# Nanobody design against a bacterial HicB-like antitoxin

The target was a bacterial HicB-like antitoxin domain-containing protein, possibly a single domain of it: MAKKSMRYTATDGKMVLVLEVAEEGGFTVTAPFIPGLDTEAETLEEAFAMAKDCAAALKSARAQMARRRKRISRSDTR

Starting nanobody, numbered sequentially along the chain: QVQLVESGGGLVQPGRSLRLSCAASGYTISGRSLAWYRQAPGKQRELVASITSAGQTLYADSVKGRFTISRDNGKNTVYLQMNSLKPEDTAVYYCNVRRINYWGQGTQVTVSS

Computed backbone of the complex, before any changes:
């Protein structure tokens, strides 16, 4: 049970991020409106840069998985 | 010489508002990320709000919805609008430019009945 963590909400007007202070320093970064987004950053600017890259990767992976479901499962790449 | 001068603090009743100002001299804030921190007696200094040069904002959840950070690059000044103040907001408030190792005197905010 977390006792108290410094938790922050950030936005650039398009994306909303939740930043929590990490034990090792910096922040863990999640997004309430983008399931599966989970990254790390040292600064607010970095948090948005990392989140943008993560969101793009998730979107690509999900589109690829949707195509696989339509065409019957295939071997995953390595 | 770089100076950051905080002002606008005071003693107020819970539920009231204050607007803090931080005037910078010897350093331009344009293109920089700015933040407000606070430090209560016996506690570590904590980040309250930040604004980047791109306009991204961050707020501690304890102040989200009550505090608003803003900047005026033309006046070389950063602001913190503090609404619905609570006793737990009592602290010395400092402005800072990210990664500069300079802290001014701060401005005392005391919220008490």
């Amino acid at each position: 049970m977390a006792k108290k963590s410094m938790r922050y909400t950030a936005t650039d007007g398009k994306m909303v991020l939740v930043l929590e202070v990490a034990e090792e320093g910096g922040f863990t970064v999640t997004a309430p409106f983008i399931p599966g987004l989970d990254t790390e950053a040292e600064t607010l600017e970095e948090a948005f840069a990392m989140a943008k890259d993560c969101a793009a990767a998730l979107k690509s992976a999900r589109a690829q998985m949707a195509r696989r479901r339509k065409r019957i499962s295939r071997s995953d790449t390595r | 010489q770089v100076q950051l001068v905080e002002s606008g603090g005071g003693l107020v009743q819970p539920g009231r508002s204050l607007r803090l100002s931080c005037a910078a001299s010897g350093y331009t804030i344009s293109g920089r990320s700015l933040a407000w921190y606070r430090q209560a007696p016996g506690k570590q200094r904590e980040l309250v709000a930040s604004i980047t040069s791109a306009g991204q904002t961050l707020y501690a959840d304890s102040v989200k919805g009550r505090f608003t950070i803003s900047r005026d690059n033309g006046k070389n000044t950063v602001y913190l609008q503090m609404n619905s103040l609570k006793p737990e907001d009592t602290a010395v408030y400092y402005c800072n430019v990210r990664r500069i190792n300079y802290w001014g005197q701060g401005t005392q905010v005391t919220v008490s009945s």

All structures and binding outcomes here were computed predictions, and none was measured in an assay.

Round 1. With Gln56→Leu and Thr57→Ala, both in CDR2, predicted affinity was far lower than that of the starting design, which remained the running best. The variant had no reliable pose. Gln56 had packed against the target's Asp12 and Phe48, and Thr57 had made a backbone-to-backbone hydrogen bond with the target's Thr11. Alanine can still make that bond, but it favors an extended strand less than threonine does, which may have mattered.

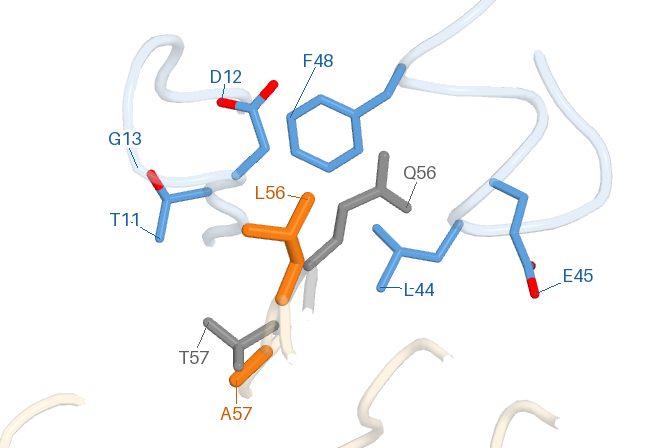
Gln56→Leu and Thr57→Ala overlaid on the earlier pose near the target's Thr11, Asp12 and Phe48, with old side chains gray, new ones orange and target residues blue. The close-ups each come from a single predicted structure, whose polar contacts are dashed; the text goes by what most predictions agree on, which may be fewer bonds.

Round 2. The Gly55→Ile, Tyr59→His variant looked like neither a better nor a worse binder in the prediction, and the running best stayed. Position 55 only grazed the target's Thr11 before and after, and His59 kept the backbone hydrogen bond to the target's Thr9, which needs no particular side chain. The binder's Asp61 gained packing on the target's Tyr8, while its Leu58 lost packing on Ala10.

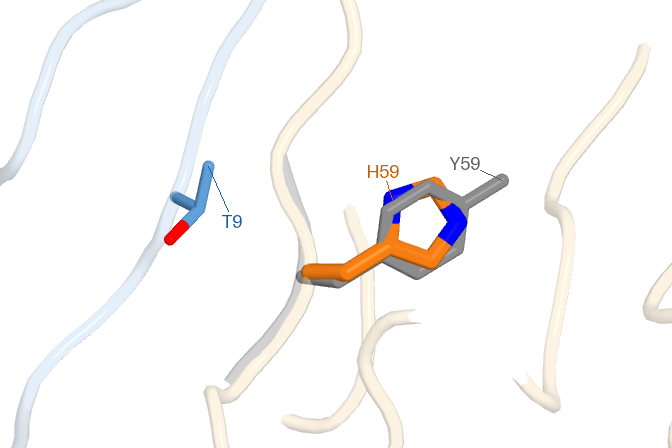
Tyr59→His beside the target's Thr9.

Round 3. The form carrying Ser33→Arg and Tyr59→His was predicted to perform far worse than the running best, and could not be placed with confidence. Ser33, in CDR1, had hydrogen-bonded to the target's Glu45. Since His59 had been tolerated in round 2, arginine was the likelier cause: its charge suits glutamate, but it may have been too long for the space.

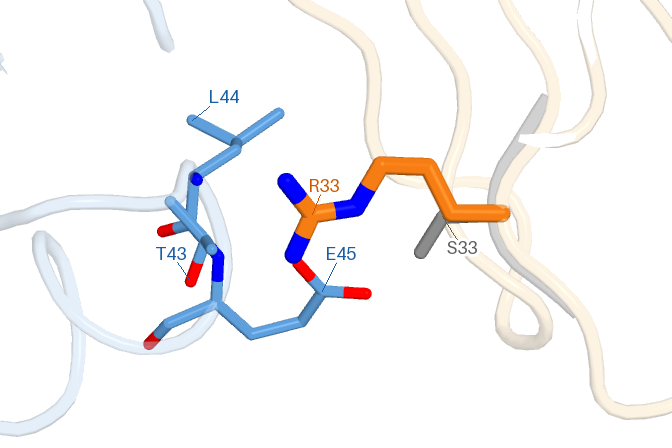
Ser33→Arg overlaid on the earlier pose near the target's Thr43, Leu44 and Glu45.

Round 4. With Gln56→Tyr and Thr57→Glu included, the binder was expected to underperform the running best by a wide margin. No dependable pose remained. A bulky ring may have crowded the target's Asp12 and Phe48, or glutamate may have unsettled the backbone pairing with Thr11 while bringing another negative charge near Asp12.

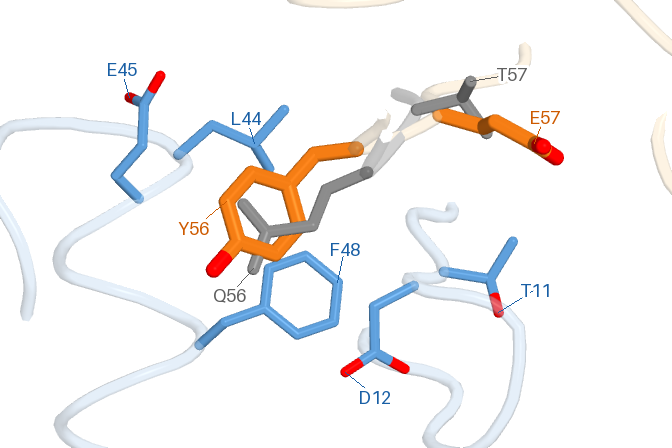
Gln56→Tyr and Thr57→Glu near the target's Thr11, Asp12 and Phe48.

Round 5. The Leu58→Gln, Tyr59→His variant had a far lower predicted affinity than the running best, and its placement was uncertain. Leu58, in CDR2, had packed against the target's Tyr8, Ala10 and Leu44, bridging a strand and a helix. A polar amide would suit that hydrophobic patch poorly, making it a stronger suspect than His59.

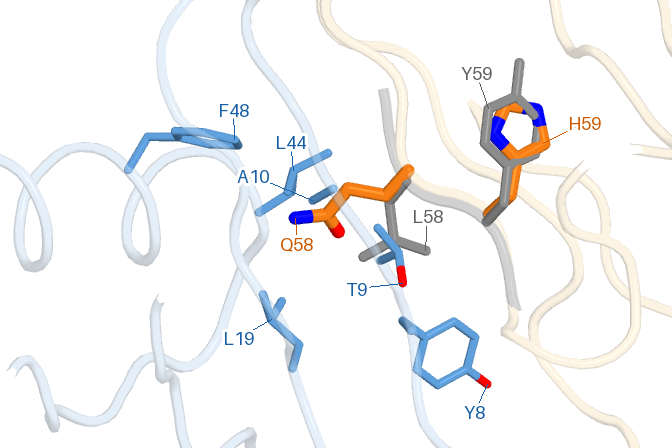
Leu58→Gln and Tyr59→His overlaid on the earlier pose near the target's Tyr8, Thr9, Ala10 and Leu44.

Round 6. Thr52→Val with Thr57→Phe looked like a much worse binder in the model, which settled on no pose. Thr52, in CDR2, had rested against the target's Leu44 and Glu45. Valine kept its shape but removed a hydroxyl next to an acidic residue, while phenylalanine added bulk where the backbone paired with Thr11. Either could have been responsible.

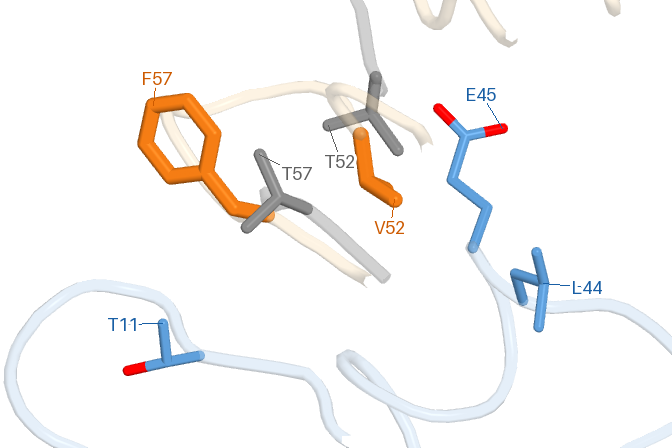
Thr52→Val and Thr57→Phe near the target's Thr11, Leu44 and Glu45.

Round 7. The Ser50→Tyr, Arg98→Pro form was predicted to perform on a par with the running best, and was not kept. In CDR2, Ser50 had scarcely reached the target's Leu44, whereas tyrosine packed against it. In CDR3, proline gave up Arg98's salt bridge to the target's Glu45 and made no stable contact. The gain and the loss may have cancelled.

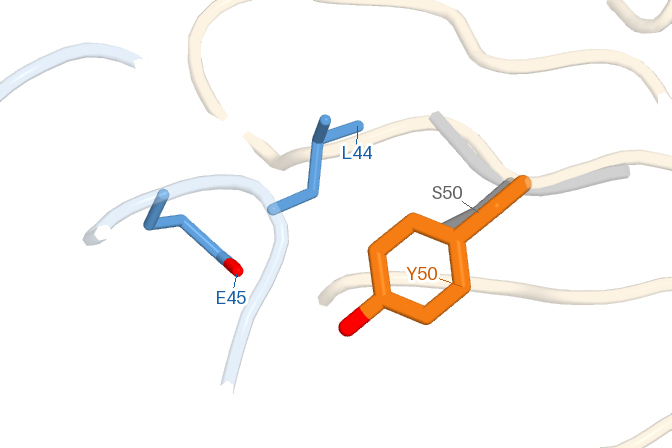
Ser50→Tyr near the target's Leu44 and Glu45.

Round 8. With Gln56→Leu and Leu58→Met, the binder was expected to fall far short of the running best. There was no trustworthy pose in which to compare contacts. Methionine is hydrophobic but more flexible than leucine, and may have fitted the target's Tyr8 and Leu44 less snugly. However, Leu56 had also been part of the large drop in round 1.

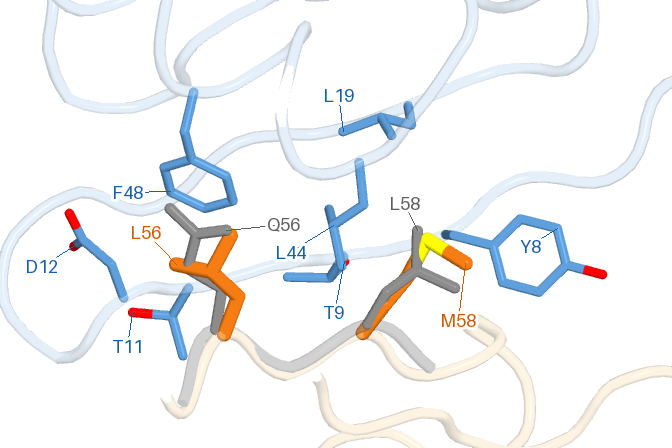
Gln56→Leu and Leu58→Met near the target's Tyr8, Asp12, Leu44 and Phe48.

Round 9. Predicted affinity for the Ser33→Thr, Leu58→Pro variant was far below that of the running best, and its pose was unresolved. Threonine kept a hydroxyl that could in principle reach the target's Glu45. Proline was the more drastic mutation: it removed the leucine side chain and probably distorted the strand between positions 57 and 59, both hydrogen-bonded to the target's backbone.

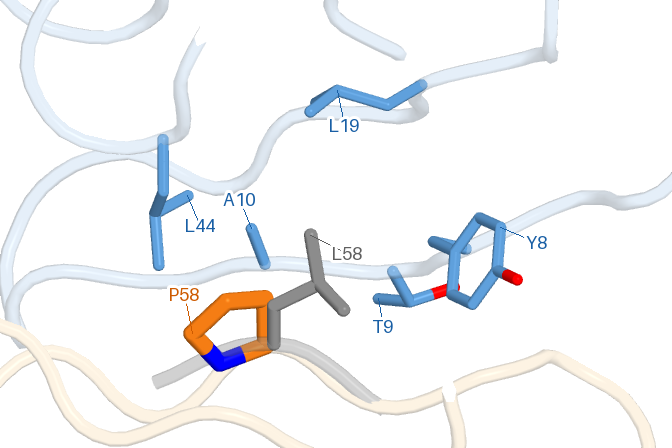
Leu58→Pro overlaid on the earlier pose near the target's Tyr8, Ala10 and Leu44.

Round 10. The Tyr59→Ile, Arg99→Ser variant looked like a better binder in the prediction and became the running best. Ile59 kept the backbone bond to the target's Thr9 and also packed against that residue, and its β-branched side chain may have steadied the strand. In CDR3, Arg99 had only brushed the target's Thr43, and serine made no lasting contact. The shifts at the binder's Asp61 and Leu58 repeated those of round 2, so they were unlikely to explain the gain alone.

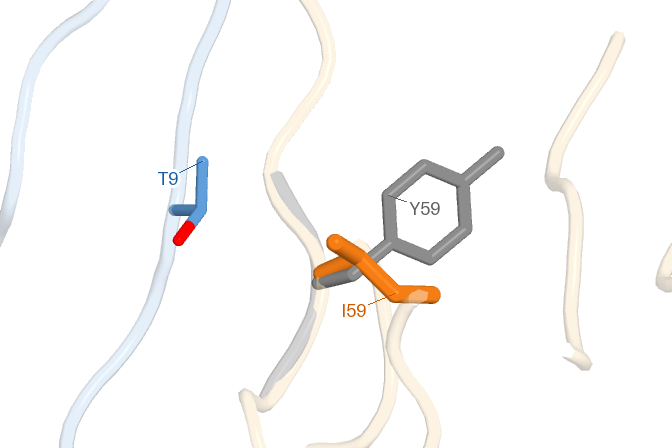
Tyr59→Ile beside the target's Thr9.

Round 11. The Ser50→Met, Gln56→Asp form was predicted to perform worse than the running best. Met50 packed on the target's Leu44, which serine had hardly touched. Asp56 still lay against the target's Asp12 and Phe48, but it put two negative charges close together, and that repulsion plausibly outweighed the added packing.

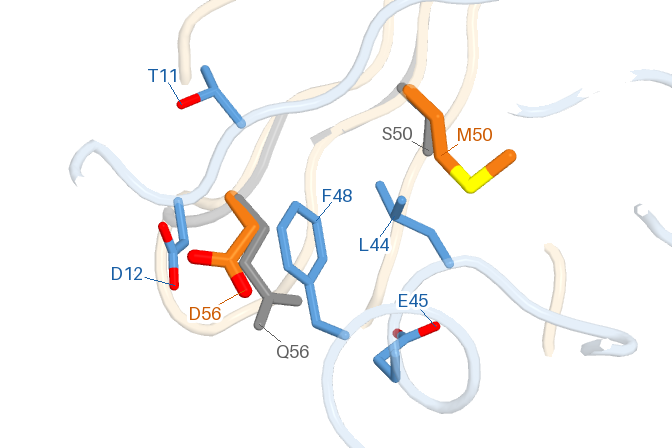
Ser50→Met and Gln56→Asp near the target's Asp12, Leu44 and Phe48.

Round 12. With Leu58→Tyr and Arg98→Pro, the binder was expected to trail the running best badly, and no convincing pose emerged. Leu58 had packed on the target's Tyr8 and Leu44, while Arg98 had packed on Thr43 and formed the salt bridge to Glu45. Pro98 had been tolerated alongside Tyr50 in round 7, so a poorly fitting ring at 58 was a reasonable suspect, though the lost salt bridge could have added to the drop.

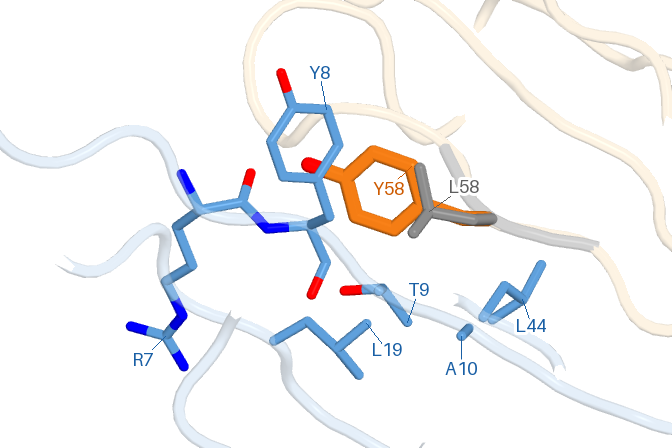
Leu58→Tyr overlaid on the earlier pose near the target's Tyr8, Ala10 and Leu44.

Round 13. The Ser50→Ala, Leu58→Ile variant had a much lower predicted affinity than the running best. The contacts did not explain this: Ala50 grazed the target's Leu44 as serine had, and Ile58 packed on Tyr8 and Leu44 and even reached Ala10. Together with the other substitutions at 58, it suggested that leucine's exact shape mattered, although Ala50 could not be ruled out.

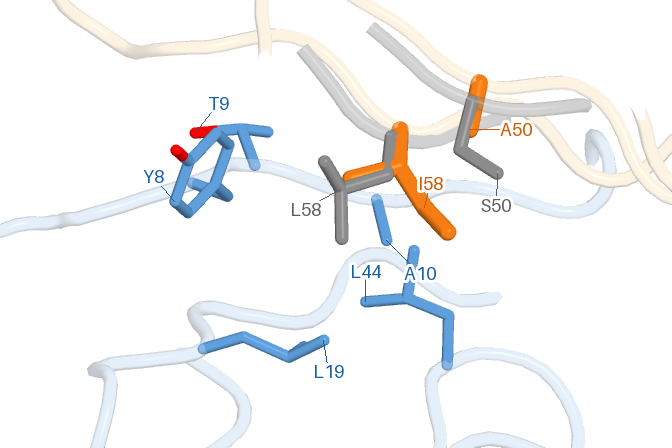
Ser50→Ala and Leu58→Ile near the target's Tyr8, Ala10 and Leu44.

Round 14. Thr52→Leu with Arg98→Leu looked like a far worse binder in the model. Leu52 added the target's Phe48 to its contacts with Leu44 and Glu45, and the binder's Leu58 regained Ala10. Leu98, however, lost both Thr43 and the Glu45 salt bridge, and only skimmed Leu44. Replacing two polar partners of Glu45 with hydrocarbon may have cost more than the packing returned.

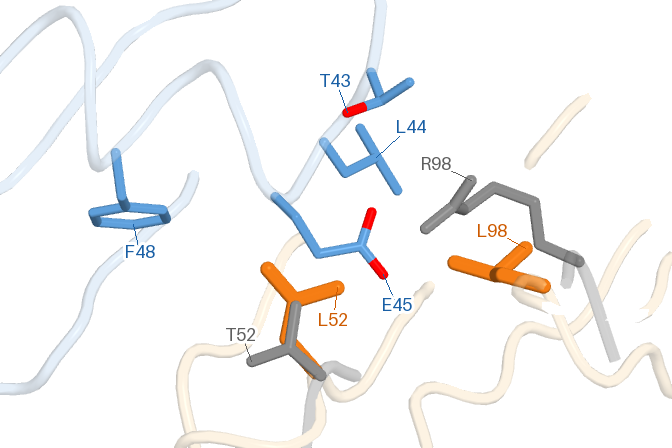
Thr52→Leu and Arg98→Leu near the target's Thr43, Leu44, Glu45 and Phe48.

Round 15. The Gln56→Ser, Ile59→Tyr form was predicted to perform far worse than the running best. Ser56 still packed on the target's Asp12 and Phe48. The restored Tyr59 kept its backbone bond to Thr9 but lost the packing there, and the shifts at the binder's Asp61 and Leu58 reversed. This fitted a preference for isoleucine at 59, without excluding a cost from serine.

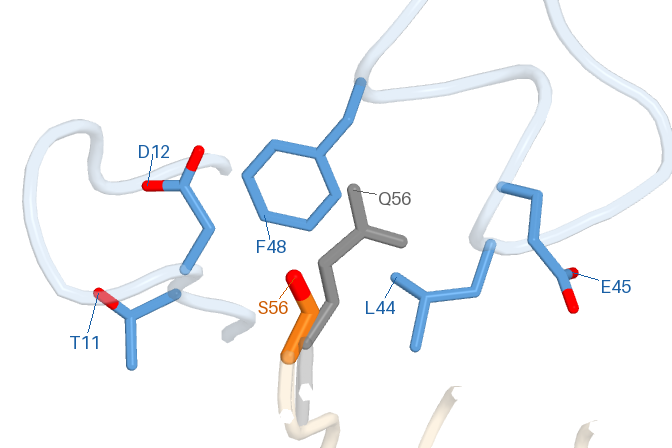
Gln56→Ser near the target's Asp12 and Phe48.

Round 16. With Arg32→Asp and Gln56→Ala, the binder was expected to outbind the running best, and it took that place. Position 32, in CDR1, had no steady contact with the target in either form, and Ala56 kept the packing on the target's Asp12 and Phe48, so the contacts gave no clear explanation. A small nonpolar group may have suited that spot, or the charge reversal at 32 may have acted indirectly.

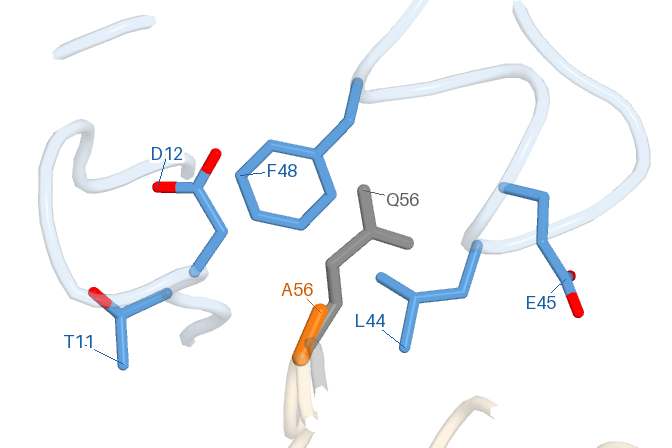
Gln56→Ala near the target's Asp12 and Phe48.

Round 17. The Ser50→Asn, Ile100→Gly variant had a higher predicted affinity and became the running best. Asn50 packed against the target's Leu44, where serine had fallen short. Tyrosine and methionine had also reached Leu44 without a net gain, though with different partner mutations. Position 100, in CDR3, had no stable target contact before or after, so any contribution from glycine was probably through the loop's conformation.

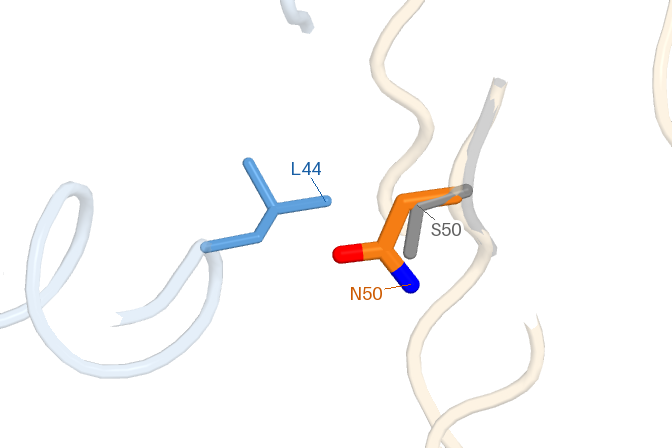
Ser50→Asn beside the target's Leu44.

The round 17 design was the best overall, predicted to bind far better than the start, with a confidently modelled interface. It carried Arg32→Asp, Ser50→Asn, Gln56→Ala, Tyr59→Ile, Arg99→Ser and Ile100→Gly.

Final sequence: QVQLVESGGGLVQPGRSLRLSCAASGYTISGDSLAWYRQAPGKQRELVANITSAGATLIADSVKGRFTISRDNGKNTVYLQMNSLKPEDTAVYYCNVRSGNYWGQGTQVTVSS

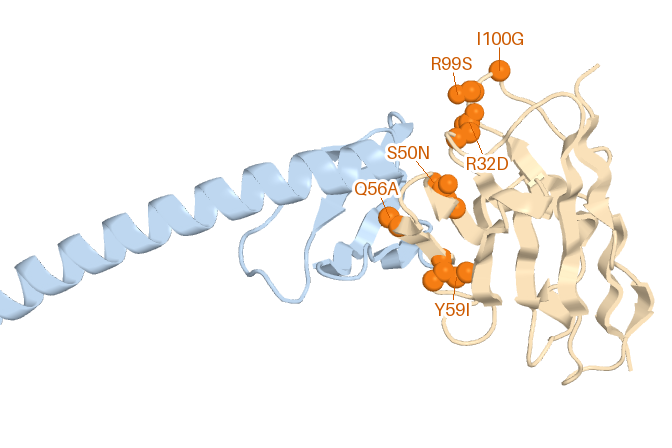
The final complex, with the target pale blue, the binder pale orange and the side chains that differ from the start as orange spheres.

The predictions favored a binder that paired with the target's strand from Arg7 to Thr11. The binder's Thr57, Ile59 and Asp61 made backbone bonds to Thr11, Thr9 and Arg7 respectively, and β-branched residues seemed to suit 57 and 59. The framework contributed too: Asp61 formed a salt bridge with the target's Arg7, Lys64 hydrogen-bonded to Thr9, and Leu47 and Ala60 packed on Tyr8. Between that strand and the target's helix, leucine was favored at 58, with asparagine at 50 reaching Leu44 and alanine at 56 against Asp12 and Phe48. The target's Glu45 was best met by the small polar Ser33 and Thr52 and the positive Arg98.

The predictions disfavored replacing Leu58, even with isoleucine, or changing Ser33, Thr52 or Thr57. They also argued against bulk or negative charge at 56, and against surrounding the target's Glu45 with hydrophobic side chains. Every mutation came in a pair, so these preferences for single positions remained inferences.